Biochemist: The target is an HTH merR-type domain-containing protein from Omnitrophica bacterium: MNSKEEKIYKIKDIAQELGVSIQTVKNYENLGILPKAKRDEKGWRYYTQEDLIKIKALYKEEIKRI
The starting antibody Fv, numbered sequentially along each chain, is: VH: QVQLVQSGAEVKKPGSSVKVSCKASGGSVSLPAVSWVRQAPGQGLEWMGWIIRILDRANYAQKFQGRVIITADESSNTAYMELNSLKSEDTAVYYCAKVYFYVDPSNESPITLTLEIWGQGTMVTVSS VL: DIVLTQTPLSLPVSLGDQASISCRSSQSSLYSGLYNNLHWYLQKPGQSPKLLIYKVSSRASGVPDRFSGSGSGTDFTLKISRVEAEDLGVYFCSQVGQGLRVTFGAGTKLELK

Structure prediction before any mutation:
């Protein structure tokens, strides 16, 4: 049985959730403080619900904003 | 306020290994990112590495690459540092510290980090 | 990796003196893509280090305003306007480089004459 309730997120959705630019999300990934994005068959970044939960938890708990 | 409590002092022989623990207690904050820093007697601070628990990702200082293993256990809020192939030069106090990442959203500044909450330190003595 | 050079290594003072500690970085923050990434820690005798100043000039919580940090590029300074007994100890500058790797300076011991 496949899971049709799996939500797929794009980098824009992650950026919106964190309140930062798309480039900032890429920078955080490259620095290793956010999960590396999964890639679809066309090479586009995508994120699962599980990825989003991890990103939100990490951003809330680990990152201070001035 | 979160506190970091480290395991007790250890005496080790050259060629052996040591594993130091660092447990978070107090407050509501888990131990999501931890850095390890050592200080030989009468000397300065030397960064060893950090781990981000939720990513299971560690980063090590070049000097310790291949000898240090930093891990974390989510269920116990405990981080560990294991240093292998011990030498007398590894005699030091070993500190854990909670990592905080900082950004300046006003200009999308690069990330930096600080070590704000420190454990009490664990003396590891390596002697024959 | 970054090398941080602190001067002086030992700074004898009388209480009430001004004190100034220098930290010079081998790498500009522009090279690493990190801006304002220089921090200061104080280790009092027999204690763990604690954060004093972060991002060059921001005081950590509970740090008195007699402590100030400044600098840019490769040259950074920590100043204490009026040294008190509780300020004695070893001051370390720290910088975060590429890959969020951490470097410490060798330390400056602030001690009584």
């Amino acid at each position: 049985m496949n899971s049709k309730e799996e939500k797929i997120y794009k980098i824009k959705d992650i950026a919106q959730e964190l309140g930062v630019s798309i480039q900032t999300v890429k920078n955080y990934e490259n620095l290793g403080i956010l999960p590396k994005a999964k890639r679809d068959e066309k090479g586009w970044r995508y994120y699962t619900q599980e990825d989003l939960i991890k990103i939100k938890a990490l951003y809330k708990e680990e990152i201070k904003r001035i | 306020q979160v506190q970091l409590v480290q395991s007790g002092a250890e005496v080790k022989k050259p060629g052996s290994s040591v594993k130091v623990s660092c447990k978070a207690s107090g407050g509501s904050v888990s131990l999501p990112a931890v850095s390890w820093v050592r200080q030989a007697p009468g000397q300065g601070l030397e960064w060893m590495g950090w781990i981000i628990r939720i990513l299971d990702r560690a980063n090590y200082a070049q000097k310790f690459q291949g000898r240090v293993i930093i891990t974390a256990d989510e269920s116990s809020n405990t981080a560990y540092m294991e240093l292998n192939s011990l030498k007398s030069e590894d005699t030091a106090v070993y500190y854990c510290a909670k990592v905080y990442f900082y950004v300046d959203p006003s200009n999308e500044s690069p990330i930096t980090l600080t070590l704000e909450i420190w454990g009490q330190g664990t003396m590891v003595t390596v002697s024959s | 990796d970054i090398v941080l050079t602190q001067t002086p290594l030992s700074l004898p003072v009388s209480l009430g003196d001004q004190a100034s500690i220098s930290c010079r970085s081998s790498q500009s923050s522009l090279y690493s893509g990190l801006y304002n990434n220089l921090h200061w820690y104080l280790q009092k005798p027999g204690q763990s280090p604690k954060l004093l100043i972060y991002k060059v000039s921001s005081r950590a919580s509970g740090v008195p305003d007699r402590f100030s940090g400044s600098g840019s590029g490769t040259d950074f300074t920590l100043k204490i306007s009026r040294v008190e007994a509780e300020d004695l100890g070893v001051y370390f500058c720290s910088q975060v480089g590429q890959g969020l790797r951490v470097t410490f300076g060798a330390g400056t011991k602030l001690e009584l004459k």

Structural biologist: All structures and outcomes here are model-based predictions, untested by experiment.

Biochemist: Is heavy-chain Lys98Arg/Tyr100Glu/Val103Ile predicted to improve or worsen binding?

Structural biologist: Worsen it. In the starting CDR-H3, Lys98 grazes target Glu61 and Glu62, and Tyr100 rests on target Lys64. Val103 nestles against target Tyr28, Ile63 and Arg65 while pairing its backbone with Lys64 and Ile66. Isoleucine might crowd that spot, but the variant's placement is uncertain.

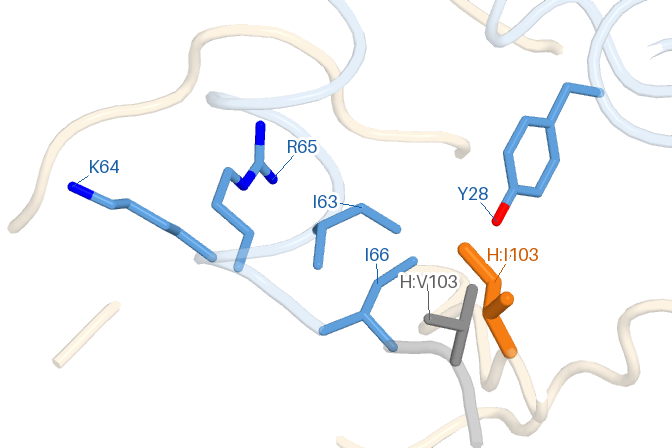
Heavy-chain Val103Ile, old side chain gray and new orange, with target Tyr28 and Ile63 to Ile66 in blue. Only one of the repeated predictions is pictured each time, with dashes for its possible hydrogen bonds; the text counts only contacts that most of the models share.

Biochemist: I need to at least match the baseline. Is heavy-chain Ile52Phe/Phe101Lys expected to?

Structural biologist: No, it falls short. Both original residues touch target Ile33, and Phe101 also covers Glu62 and Ile63. No reliable pose emerges, but lysine would bring charge into a largely greasy patch.

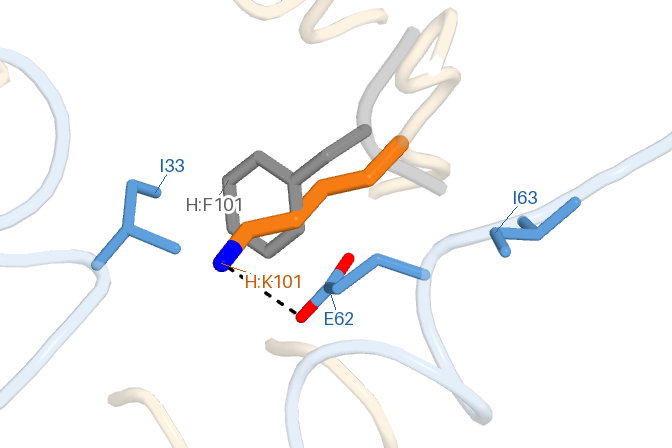
Heavy-chain Phe101Lys with target Ile33, Glu62 and Ile63.

Biochemist: What does heavy-chain Tyr102Glu/Pro105Trp do to predicted affinity?

Structural biologist: Lowers it. Tyr102 lies against target Lys64, and Pro105 against target Arg65. Glutamate complements lysine's charge but gives up a broad ring, and tryptophan may be too large. The new contacts are unresolved.

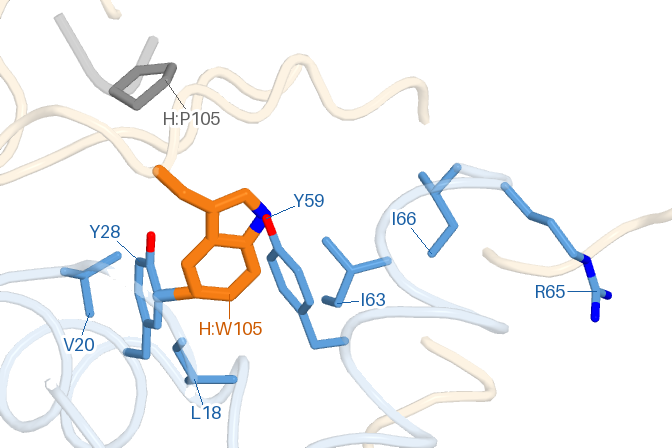
Heavy-chain Pro105Trp with target residues including Tyr28, Arg65 and Ile66.

Biochemist: Before I order heavy-chain Phe101Asp with light-chain Lys55Tyr, is it predicted to bind better or worse?

Structural biologist: Worse. Light-chain Lys55 normally meets target Ile66. Aspartate would strip the heavy-chain ring from target Ile33 and Ile63 and put negative charge near Glu62. That is a plausible cause, though the docking is unclear.

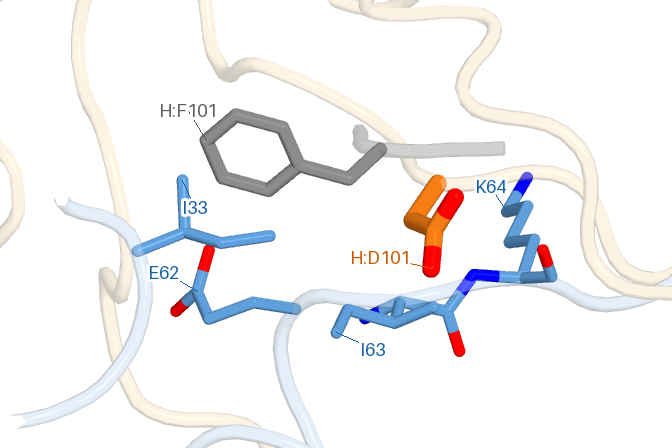
Heavy-chain Phe101Asp overlaid on the earlier pose, with target Ile33 and Glu62 to Lys64.

Biochemist: Does heavy-chain Pro105Val/Glu108Pro enhance modelled binding?

Structural biologist: Yes, and it becomes the baseline. Val105 keeps proline's contact with target Arg65 and adds Ile66. Pro108 trades glutamate's hydrogen bond to target Ser21 for packing against Val20 and a backbone hydrogen bond to Tyr28. Compact nonpolar residues seem to suit this surface, and proline may stiffen the loop.

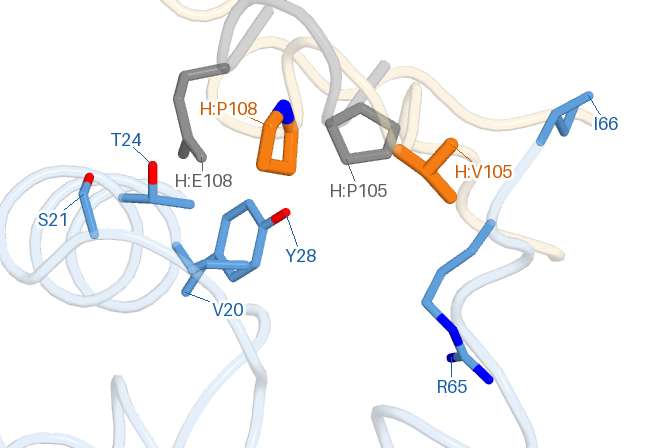
Heavy-chain Pro105Val/Glu108Pro with target residues including Val20, Tyr28, Arg65 and Ile66.

Biochemist: How would you classify predicted binding with heavy-chain Arg57Gly/Val103Tyr/Ser109Tyr?

Structural biologist: Decreased. In the baseline, Arg57 hydrogen-bonds to the target backbone at Gly32 and Leu34, and Ser109 to target Asn27. Glycine has no side chain to offer, and tyrosine may overfill the spaces at 103 and 109. The model cannot settle on a pose.

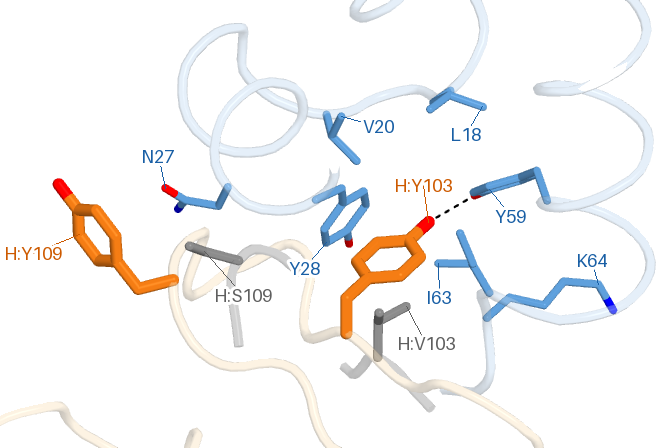
Heavy-chain Val103Tyr/Ser109Tyr with target residues including Asn27, Tyr28 and Ile63.

Biochemist: Should heavy-chain Arg57Leu/Val103Trp/Glu116Trp improve or worsen binding?

Structural biologist: It is predicted to worsen it greatly. Leucine cannot make Arg57's side-chain hydrogen bonds, Glu116's salt bridge with target Lys64 is forfeited, and position 103 again grows. With no dependable structure, I cannot divide the blame.

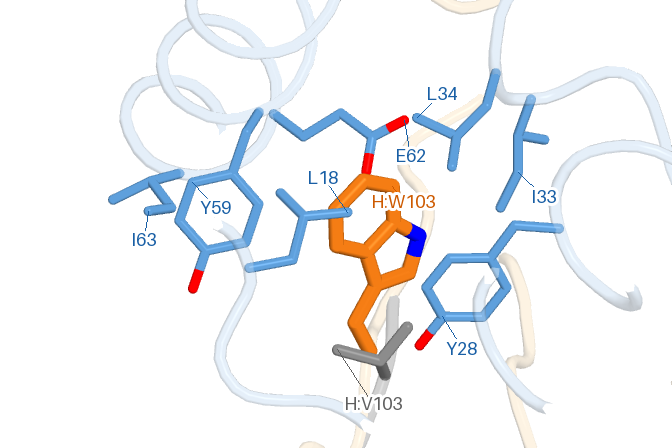
Heavy-chain Val103Trp with target residues including Tyr28, Ile33 and Ile63.

Biochemist: Does heavy-chain Tyr102Glu/Ser109Leu at least match the baseline in the predictions?

Structural biologist: No, it falls far short. Baseline Tyr102 spans target Lys64 and Ile66, a partly nonpolar surface that glutamate probably covers poorly. Leucine replaces the small hydroxyl group bonded to target Asn27. Where either ends up is uncertain.

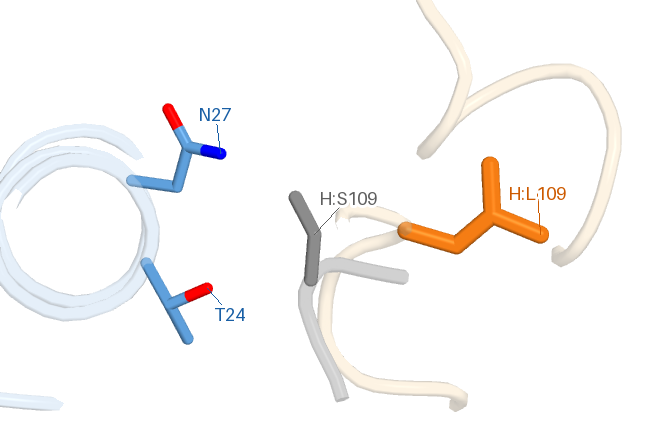
Heavy-chain Ser109Leu with target Thr24 and Asn27.

Biochemist: How does computed affinity respond to heavy-chain Ile52Leu/Leu55Arg?

Structural biologist: It falls. In CDR-H2, Leu52 keeps target Ile33 and adds Gly32 and Leu58. But Leu55 covers target Ile33, Leu34, Pro35 and Leu58, whereas Arg55 finds no lasting partner. Neighbors shift too, with heavy-chain Arg57 losing its bond to target Gly32. The hydrophobic patch probably disfavors arginine.

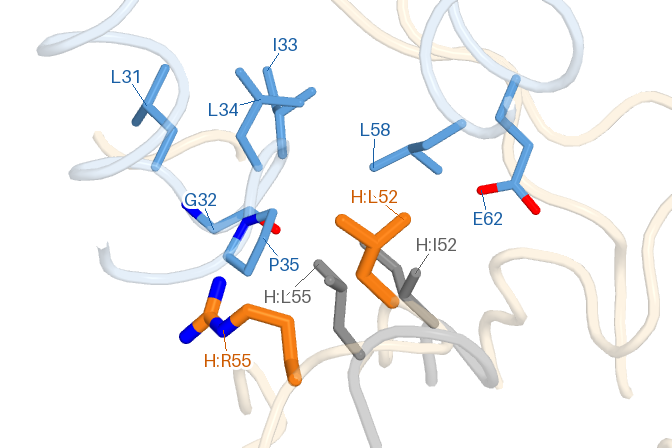
Heavy-chain Ile52Leu/Leu55Arg with target residues including Ile33, Leu34, Pro35 and Leu58.

Biochemist: Suppose I order heavy-chain Val105Met/Ser109Arg. Should I expect better or worse binding?

Structural biologist: Much worse, by prediction. Long, flexible side chains replace the valine against target Arg65 and Ile66 and the serine at target Asn27. They may not fit, although no trustworthy pose confirms that.

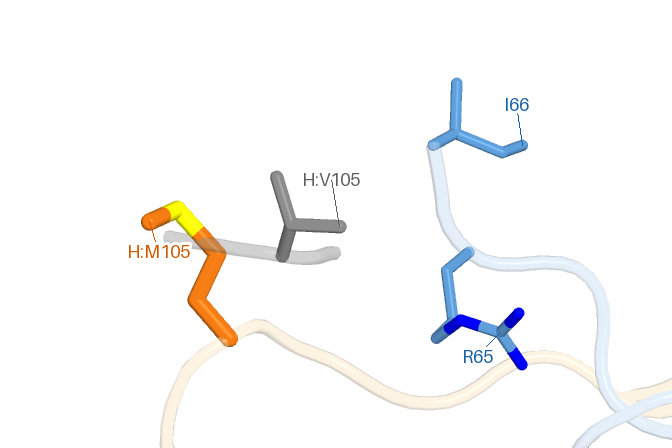
Heavy-chain Val105Met overlaid on the earlier pose, with target Arg65 and Ile66.

Biochemist: Is heavy-chain Arg57Glu/Ser109Ala predicted to enhance binding?

Structural biologist: No, it is about the same, so the baseline stays. Glu57 lets go of the target backbone, and Ala109 loses the bond to target Asn27, only brushing Thr24 and Tyr28. Heavy-chain Lys98 also loses its salt bridge to target Glu62, while light-chain Leu34 gains target Leu31. Those polar contacts appear dispensable here, so size may matter more at 109.

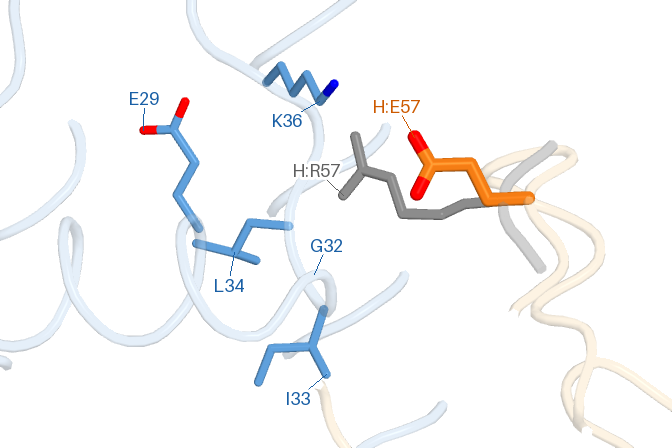
Heavy-chain Arg57Glu with target residues including Glu29, Gly32, Leu34 and Lys36.

Biochemist: Is modelled binding increased, decreased or unchanged by heavy-chain Ile54Lys/Ser109Asn?

Structural biologist: Decreased. Heavy-chain Ile54 leans on target Lys54 and Leu58, so lysine could meet a like charge. Asparagine is polar like serine, but larger. Both explanations are tentative because the pose is undetermined.

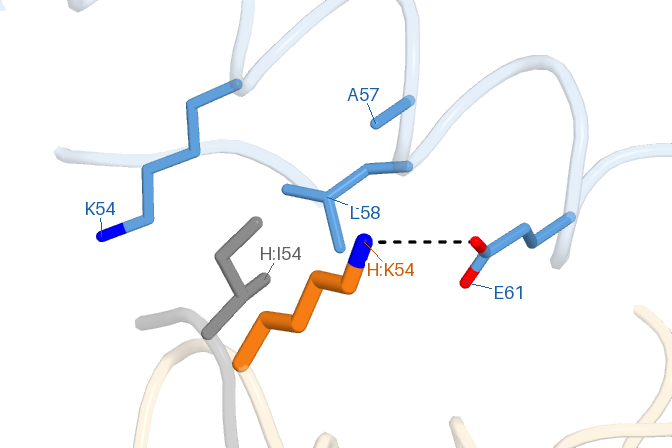
Heavy-chain Ile54Lys with target Lys54, Ala57, Leu58 and Glu61.

Biochemist: Does heavy-chain Trp50Met/Pro108Leu help or hurt predicted binding?

Structural biologist: It hurts. Trp50 only skims target Leu31 and Gly32, though it may support nearby loops. Leucine removes the proline ring that perhaps holds CDR-H3 against target Val20 and Tyr28. The variant has no clear placement.

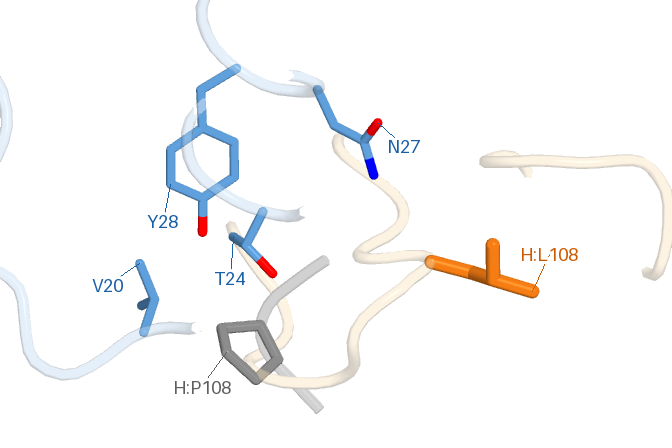
Heavy-chain Pro108Leu overlaid on the earlier pose, with target Val20, Thr24, Asn27 and Tyr28.

Biochemist: Is heavy-chain Leu55Gln/Ile111Lys with light-chain Tyr54Glu expected to hold up against the baseline?

Structural biologist: No, it falls short. Heavy-chain Leu55 and Ile111 both meet target Ile33, with Ile111 also reaching Tyr28 and Leu31. The light-chain framework tyrosine just grazes target Ile66. The new arrangement is uncertain, but polar groups probably suit these nonpolar surfaces poorly.

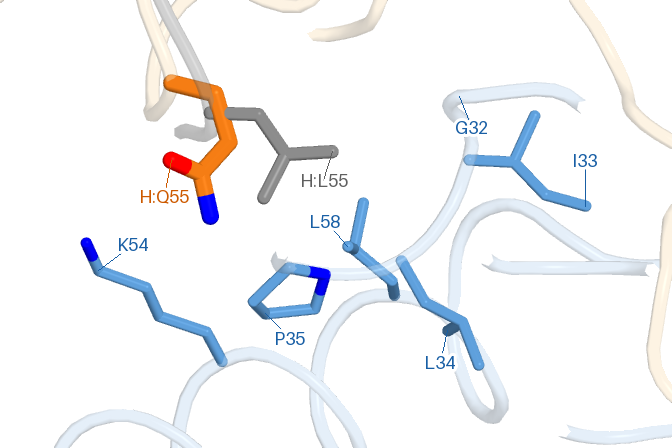
Heavy-chain Leu55Gln overlaid on the earlier pose, with target residues including Ile33, Pro35 and Leu58.

Biochemist: What happens to predicted affinity with heavy-chain Tyr100Asp/Pro108Leu?

Structural biologist: It drops sharply. The tyrosine ring against target Lys64 goes, along with the proline at target Val20. No pose is convincing, but offering that lysine an acid again brings no rescue.

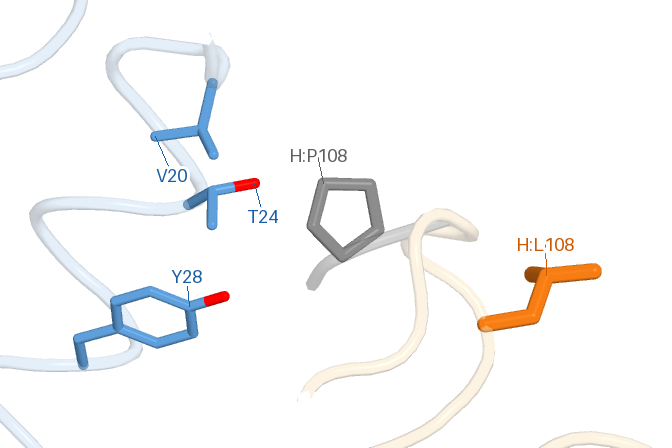
Heavy-chain Pro108Leu overlaid on the earlier pose, with target Val20, Thr24 and Tyr28.

Biochemist: If I order heavy-chain Val99Leu/Tyr100Asp/Phe101Leu, is the forecast better or worse binding?

Structural biologist: Far worse. Val99 hardly reaches target Glu62, but the next two residues lose their rings where Phe101 pairs its backbone with target Glu62 and Lys64. Leucine's hydrophobicity may be insufficient there, though the accompanying mutations and unresolved pose leave that open.

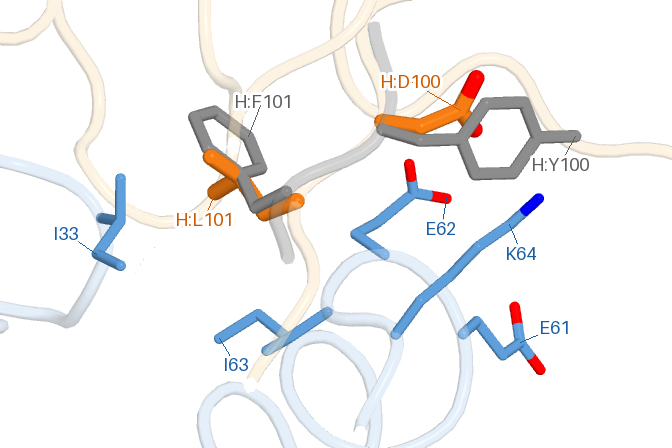
Heavy-chain Tyr100Asp/Phe101Leu overlaid on the earlier pose, with target Ile33 and Glu61 to Lys64.

Biochemist: Does heavy-chain Ser30Asn/Pro32Asn/Arg57Thr enhance computed binding?

Structural biologist: Yes, greatly, making it the baseline. In CDR-H1, Asn32 keeps proline's contact with target Glu62 and adds a hydrogen bond, plausibly because an amide can donate to a carboxylate. Asn30, like serine, stays peripheral near target Glu61. Thr57 retains the backbone bond to target Gly32 but not Leu34. Heavy-chain Tyr100 gains target Glu62, while heavy-chain Val105 and Pro108 lose some contacts. No single mutation can claim the credit.

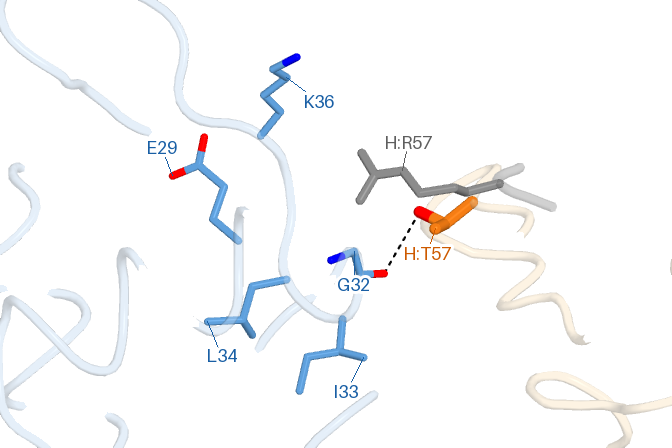
Heavy-chain Arg57Thr with target residues including Gly32, Ile33 and Leu34.

Biochemist: How do you classify predicted binding with heavy-chain Ser28Thr/Ile111Val?

Structural biologist: Increased, so both carry forward. Neither serine nor threonine at 28 holds onto the target. Val111 keeps isoleucine's contacts with target Tyr28 and Ile33 and picks up Leu31, while heavy-chain Pro108 regains target Val20 and Tyr28. The smaller side chain may let the loop seat better.

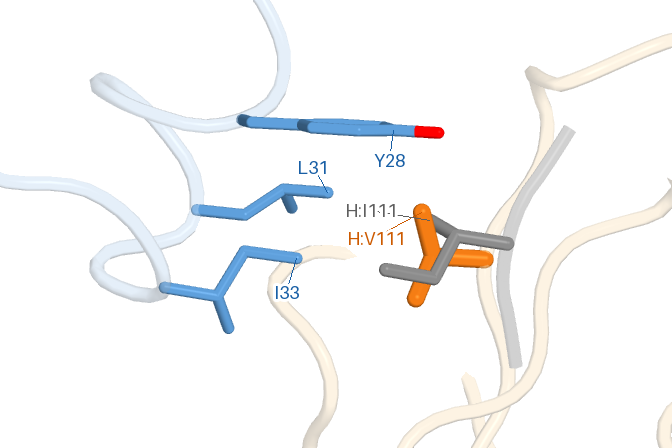
Heavy-chain Ile111Val with target Tyr28, Leu31 and Ile33.

Biochemist: Which design is best overall?

Structural biologist: The one with heavy-chain Ser28Thr/Ser30Asn/Pro32Asn/Arg57Thr/Pro105Val/Glu108Pro/Ile111Val, which has a confidently modelled interface and is predicted to bind far better than the start: VH: QVQLVQSGAEVKKPGSSVKVSCKASGGTVNLNAVSWVRQAPGQGLEWMGWIIRILDTANYAQKFQGRVIITADESSNTAYMELNSLKSEDTAVYYCAKVYFYVDVSNPSPVTLTLEIWGQGTMVTVSS VL: DIVLTQTPLSLPVSLGDQASISCRSSQSSLYSGLYNNLHWYLQKPGQSPKLLIYKVSSRASGVPDRFSGSGSGTDFTLKISRVEAEDLGVYFCSQVGQGLRVTFGAGTKLELK

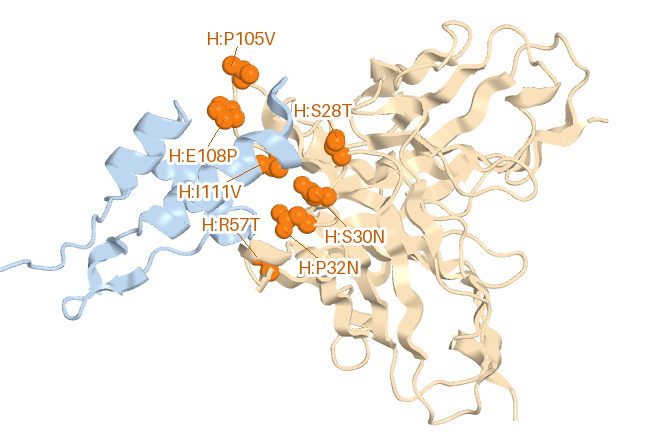
The final complex, target pale blue and binder pale orange, with side chains that differ from the start as orange spheres.

Biochemist: What does this target want from a binder?

Structural biologist: The predictions favor a CDR-H3 that pairs backbones with target Glu62, Lys64 and Ile66 through heavy-chain Phe101 and Val103. Heavy-chain Tyr100 and Tyr102 flank target Lys64, and heavy-chain Glu116 supplies its countercharge.

They also favor compact residues at heavy-chain Val105, Pro108, Ser109 and Val111, and aliphatic ones at heavy-chain 52, 54 and 55 over the target's Ile33 and Leu58 patch. Neutral hydrogen-bond donors suit the edges: heavy-chain Asn30 and Asn32 at target Glu61 and Glu62, and heavy-chain Thr57 at target Gly32.

They disfavor bulk at heavy-chain 103, 105 and 109, acids replacing the CDR-H3 aromatics, and charged or polar groups on the hydrophobic patch. Because every candidate combines mutations, these single-position preferences remain inferences.